# Minibinder design against D-lactate dehydratase

The target was D-lactate dehydratase from Agaricomycetes, possibly just one domain of it.

Target sequence: MFPRALIFIANGTEEMEFTITYDTLVRAGISCTSAFVPDKEGGPSQTSEGEGYVATCSRGVRITADTGLQSVKNDQYQDYDVVVVPGGAKGRNYLN

Starting minibinder: DESLERMIKYAKEKGKIDSKDDEGDEEKIKESMEELVKYLSERLKGEDDQELLELFERTIFIVIRVSN

In silico complex, binder last:
Amino acid sequence: MFPRALIFIANGTEEMEFTITYDTLVRAGISCTSAFVPDKEGGPSQTSEGEGYVATCSRGVRITADTGLQSVKNDQYQDYDVVVVPGGAKGRNYLN
Amino acid sequence: DESLERMIKYAKEKGKIDSKDDEGDEEKIKESMEELVKYLSERLKGEDDQELLELFERTIFIVIRVSN
Repeated sequence: MFPRALIFIANGTEEMEFTITYDTLVRAGISCTSAFVPDKEGGPSQTSEGEGYVATCSRGVRITADTGLQSVKNDQYQDYDVVVVPGGAKGRNYLN
Repeated sequence: DESLERMIKYAKEKGKIDSKDDEGDEEKIKESMEELVKYLSERLKGEDDQELLELFERTIFIVIRVSN
């Protein structure tokens, strides 16, 4: 049973793989939260222009995440049932 | 590709995976993906949903079921 999913996104994420993942989970009735992972650990989750959690994906699509990594790490009351990293071929190579 | 490695690190942390055994981590990830795909296939019955599920299965990513 997977009522709640956490999906990470970062600069350089493959936008099609993120979107396929998110869309599929939502169609199945899963409540999805996307979280932006900054380029450096502890880095800012927002820009000075108030853009918030915007990931610039590998082909230039900009996607605004629902929240940031630090909020997810600090929010001990927000439980998820599954955590997903969209990784495509790069994710497969990591598992080799 | 530091961003991917960091996302994987944080996913393992949030999924409460014990990182003492790399083979155990890989098996948990594989099992998590299999369980998620089974769950999705039971709920996605429309023709358009099936096409999307096929793309999902061919999309390679890391899935970690959060342990209870």

All structures and effects described here came from computational prediction, and none was confirmed by experiment.

## The strand and its neighboring helix

The first step was I62V, in the binder's strand, where isoleucine made a backbone hydrogen bond with target V85 and rested against L95. The variant scored level with the starting design, which remained the template. Valine kept the hydrogen bond and leaned on V85 instead of L95, so either β-branched side chain seemed to suit this position.

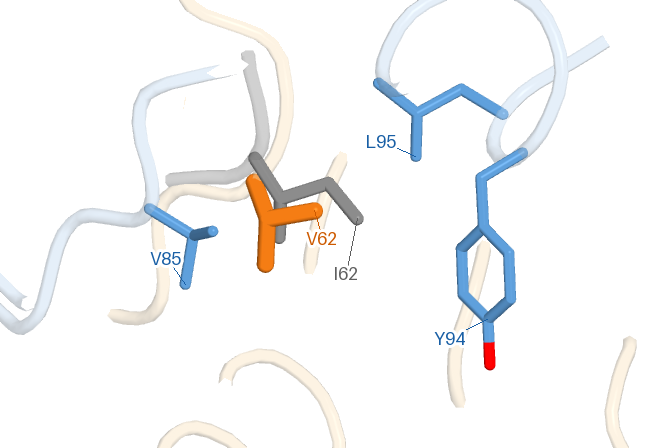
I62V beside target V85, Y94 and L95, with the old side chain in gray, the new one in orange and target residues in blue. Dashes in these pictures mark polar contacts in a single prediction; some don't hold up in repeat predictions, and the text doesn't count them.

L4N replaced a leucine in the binder's first helix that lay against target K90. The predicted effect was neutral, and the template was unchanged. Asparagine also touched K90, suggesting that leucine's hydrophobicity had contributed little there.

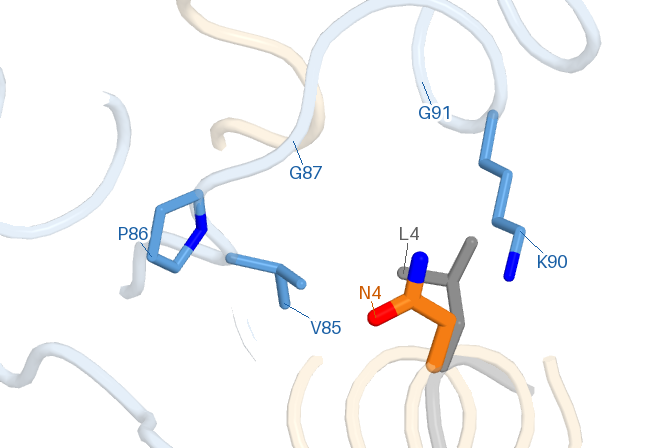
L4N with target V85, P86, G87, K90 and G91.

I64V shortened a binder strand residue whose backbone was hydrogen-bonded to target V83. It was predicted to boost binding and became the template. The hydrogen bond persisted while the first helix's contacts changed: binder S3 gained target V37, and binder Y10 gained target L6 and V83, though binder M7, A11 and K14 lost some packing. The smaller side chain may have let the helix settle differently while preserving the strand.

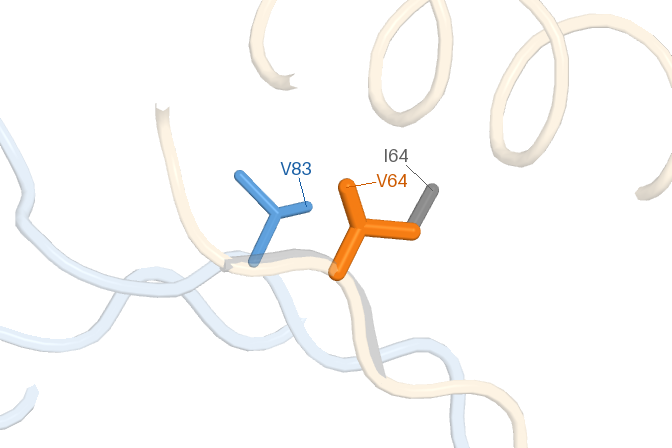
I64V with target V83.

## The target helix around T24 and R27

L44M altered the loop after the binder's second helix, where leucine sat against target R27 and A28. It scored far below the template and was dropped. The complex could not be modelled with confidence, leaving no contacts to interpret. One possibility is that compact, branched leucine held this corner in a way that flexible methionine could not.

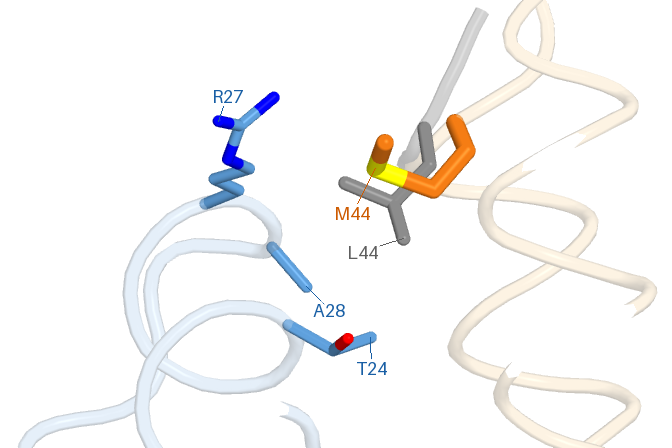
L44M near target T24, R27 and A28.

In the binder's third helix, F56R replaced a ring that covered target T21, T24 and L25. The substitution was computed to be unfavorable and was not kept. Arginine formed a salt bridge with target D23 and a hydrogen bond with T24, but it left L25 and approached the like-charged R27. Binder D49 also lost its salt bridge to R27. The new polar contacts apparently could not make up for the repulsion and lost packing.

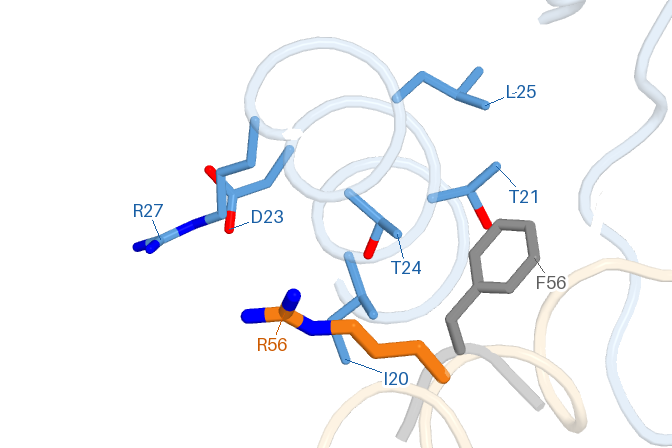
F56R among target I20, T21, D23, T24, L25 and R27.

## The first helix and the target's loops

R6K exchanged a binder arginine that hydrogen-bonded to the backbone of target P38 and D39 and lay along K40 and E41. It made no appreciable difference to predicted binding, so the template retained arginine. Lysine kept the bond to P38 and packed against target V37 and L69, which suggested that either long, basic side chain could serve.

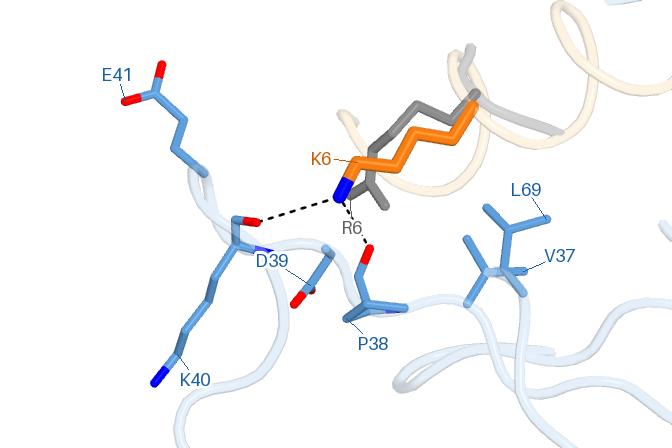
R6K with target V37, P38, D39, K40, E41 and L69.

The next step combined D1M, E2D and L4R. In the template, binder D1 had no persistent contact, E2 grazed target D39, and L4 touched target K90. The predicted effect was positive, and all three were carried forward. Binder R4 lay against target V85 and G87 and hydrogen-bonded to the backbone of P86 and G87, whereas binder M1 only brushed target E41 and binder D2 had no lasting partner. Arginine's reach to backbone carbonyls is a plausible explanation, but none of these substitutions was tested alone.

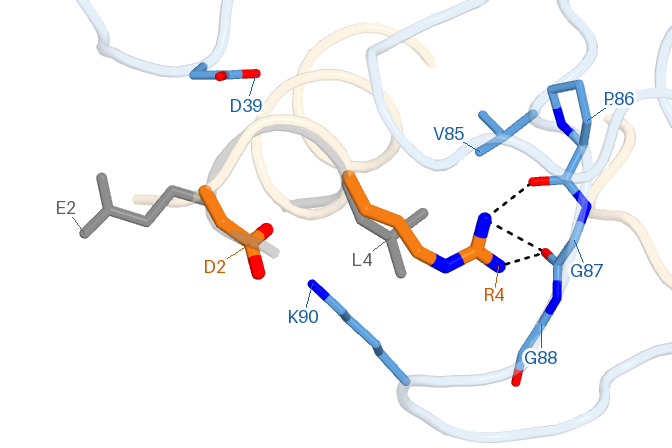
L4R and E2D with target D39, V85, P86, G87, G88 and K90.

I8D put an acid in place of a first-helix isoleucine that packed against target V85. The variant scored below the template and was set aside. Aspartate hardly reached V85, binder R4 lost its hydrogen bond to target P86, and binder M7 lost target A10. A short, charged side chain was probably a poor partner for valine and may have unsettled its neighbors.

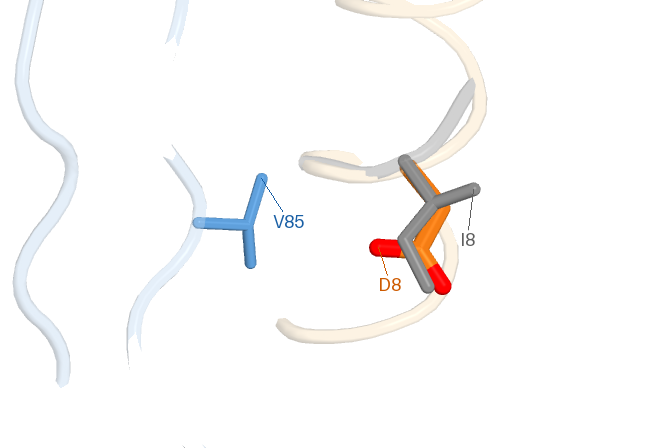
I8D beside target V85.

## The helical faces and the end of the strand

E26G, L40F and L52R were made together. In the binder's second helix, E26 had touched target Y94 and L40 had touched T24 and L25; in the third, L52 had lain across target D23, T24 and R27. The combination was computed to be strongly unfavorable and was discarded. Glycine kept only faint contact with Y94, phenylalanine extended to target A28, and arginine paired with D23 while crowding the positive R27. Binder F56 lost target L25. Helix weakening by glycine, extra bulk or charge repulsion could each have contributed.

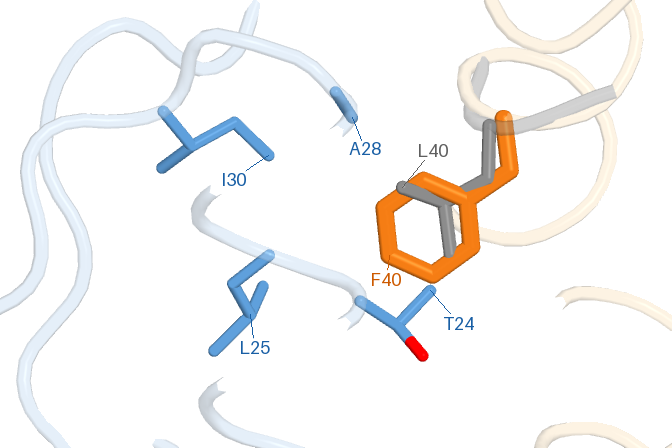
L40F with target T24, L25, A28 and I30.

V66L lengthened the residue just past the binder's strand, which nestled against target Y80, D81 and V82 and made a backbone hydrogen bond with D81. It was predicted to diminish binding sharply, and the template stood. The binder shifted on the target, leucine found no stable contact, and binder L36 and Y39 lost target F2 and M1, respectively. This spot probably needed valine's smaller size or its preference for an extended backbone.

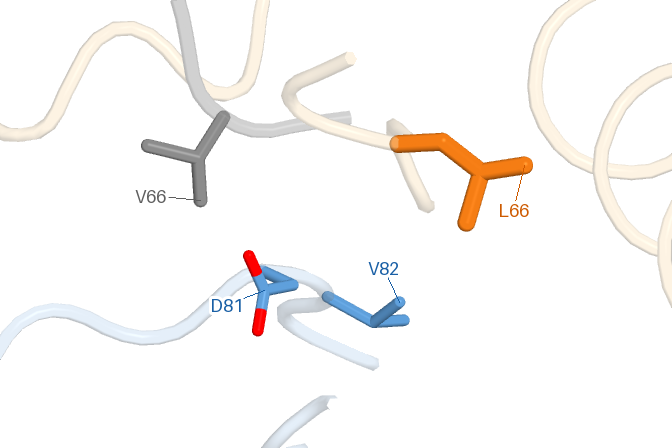
V66L near target D81 and V82, with the old binder superimposed on the new pose.

E26Q removed the charge from the binder glutamate that touched target Y94. It scored about the same as the template and was not adopted. Glutamine kept that contact and added a hydrogen bond to the backbone of target N93, while binder I29 and I60 lost contacts with Y94 and N93. The charge seemed dispensable.

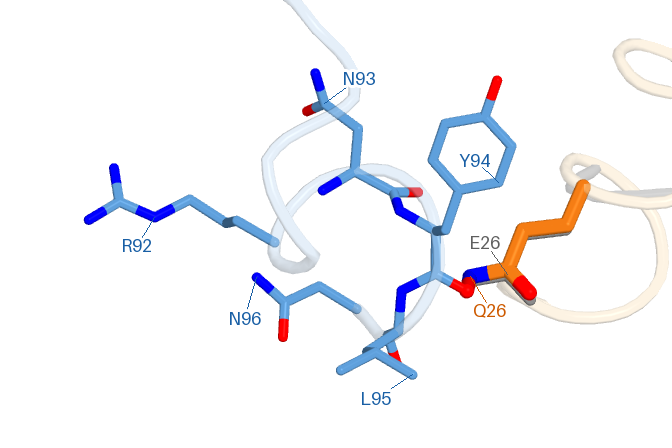
E26Q alongside target R92, N93, Y94, L95 and N96.

L36E introduced a charge in the binder's second helix, where leucine met target F2 and L25. The predicted effect was strongly negative, so leucine stayed. Glutamate held neither contact, and binder F56 also came away from L25. These nonpolar target residues likely offered a carboxylate nothing to offset the cost of shedding water.

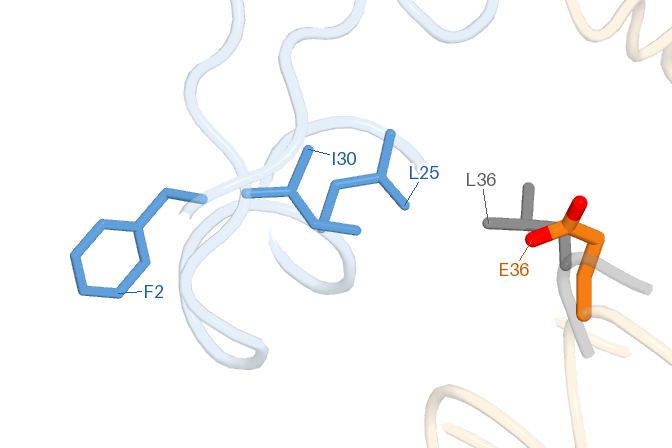
L36E with target F2, L25 and I30.

Y10E replaced a tyrosine in the binder's first helix that spread over target L6, F8, L69, V72, K73 and V83. The variant scored far below the template and was rejected. Glutamate formed a salt bridge with K73 and still touched F8 and L69, but no longer reached L6, V72 or V83. An ion pair apparently could not replace a broad ring on this mostly hydrophobic patch.

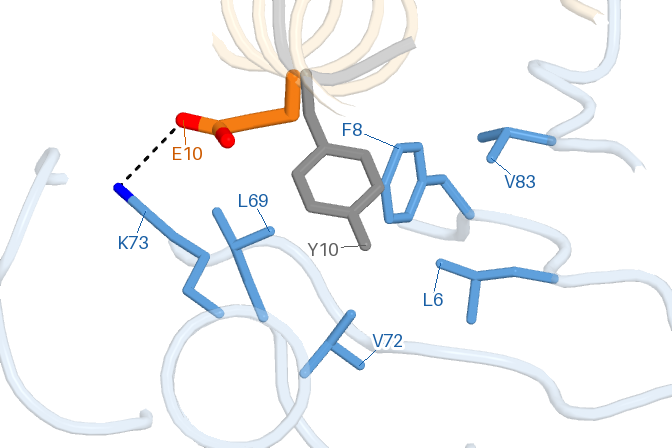
Y10E among target L6, F8, L69, V72, K73 and V83.

## The strand's surroundings and the target's N-terminus

F61K changed the loop leading into the binder's strand, where phenylalanine rested on target V84 and P86. It was predicted to boost binding and became the new template. Lysine itself had no consistent target contact. Binder M7, F56 and I60 gained target I9, I20 and E17, respectively, while binder Y10, I29 and L40 each gave up some packing. Removing the ring may have let neighboring segments settle better, but the contacts did not clearly explain the result.

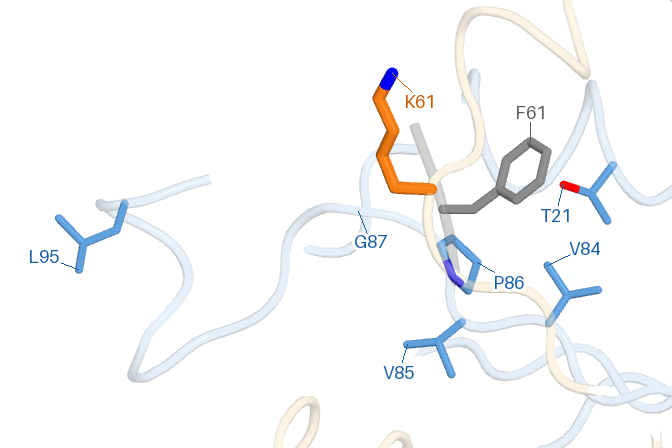
F61K with target T21, V84, V85, P86, G87 and L95.

E5R, Y39K and F56W formed the next step. Binder E5 had made a salt bridge with target R92, binder Y39 had covered target M1, F2 and I30, and binder F56 had spanned target I20, T21, T24 and L25. Together the substitutions were computed to be highly unfavorable, and none was kept. Neither R5 nor K39 engaged the target reliably. Tryptophan stayed on I20 and T21, hydrogen-bonding to the latter, but left T24 and L25. With each position losing something, the blame could not be apportioned.

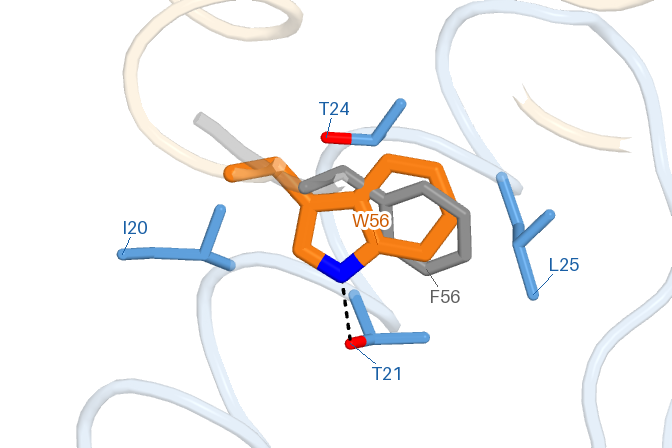
F56W with target I20, T21, T24 and L25.

Y39R changed only the second-helix tyrosine that lay over target M1, F2 and I30. Predicted binding diminished greatly, and the template was retained. Arginine made no dependable contact, and binder E35 and L36 lost target F2 as well. Since lysine had also failed to engage here, this nonpolar patch seemed to call for a ring rather than a flexible, charged chain.

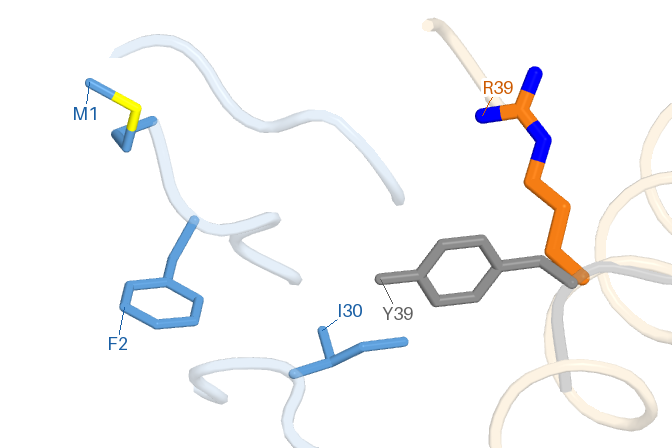
Y39R near target M1, F2 and I30.

L40A, D49V and V64P were introduced together. Binder L40 had touched target L25, binder D49 had formed a salt bridge with target R27, and binder V64 had paired through its backbone with target V83. The variant scored far below the template and was abandoned. No reliable binding arrangement emerged. Proline lacks the amide hydrogen used in strand pairing, making it a suspect, but the smaller side chain at 40 and the lost charge at 49 could also have mattered.

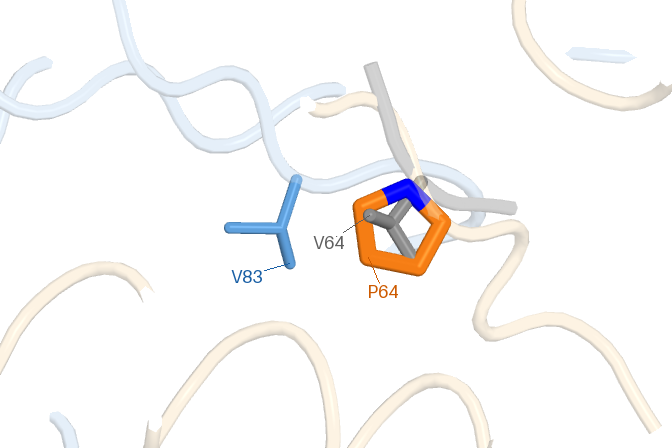
V64P beside target V83.

V64A trimmed the binder valine whose backbone bonded to target V83. Its predicted effect was strongly negative, and the template kept valine. The binder moved, position 64 lost its pairing, and binder M7 lost target I9 and A10. Isoleucine and valine had both supported the hydrogen bond, so β-branching probably helped hold the strand in shape, a role for which alanine is poorly suited.

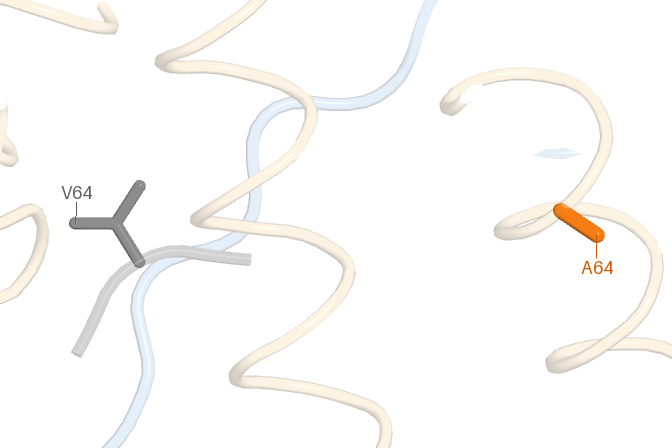
V64A with the old binder superimposed on the new pose and no target residue close enough to be drawn.

## The resulting design

The best design was the template established by F61K, carrying D1M, E2D, L4R, F61K and I64V. It scored far above the starting design, and its interface was predicted with confidence.

Final sequence: MDSRERMIKYAKEKGKIDSKDDEGDEEKIKESMEELVKYLSERLKGEDDQELLELFERTIKIVVRVSN

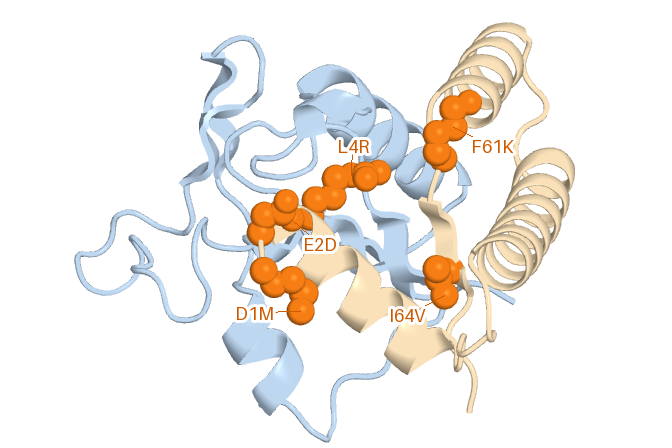
The whole final complex, with the target in pale blue, the binder in pale orange and side chains that differ from the start as orange spheres.

## What this target wants from a binder

The predictions favored a binder strand paired through its backbone with target D81, V83 and V85. Binder position 62 accepted isoleucine or valine, 64 did best with valine and poorly with alanine, and 66 strongly preferred valine to leucine. Just before the strand, lysine at 61 was favored over phenylalanine despite making no lasting contact.

On the helices, the predictions favored nonpolar or aromatic side chains at these binder positions: I8 against target V85, Y10 on the patch around target F8 and L69, L36 and Y39 near target F2, and F56 over the target surface from I20 to L25. Binder L44, beside target R27 and A28, did not tolerate even methionine. Binder M7, L40 and L52 also packed at the interface, and D49 paired with target R27, but none was changed on its own.

Polar side chains fitted near the target's loops. Binder position 6 took arginine or lysine, 26 took glutamate or glutamine, and arginine at 4 was part of a favorable combination.

The main things to avoid, by these predictions, were charges on the nonpolar patches, even when they gained a salt bridge, and substitutions that disturbed the strand pairing. Arginine placed close to target R27 also appeared only in unfavorable variants.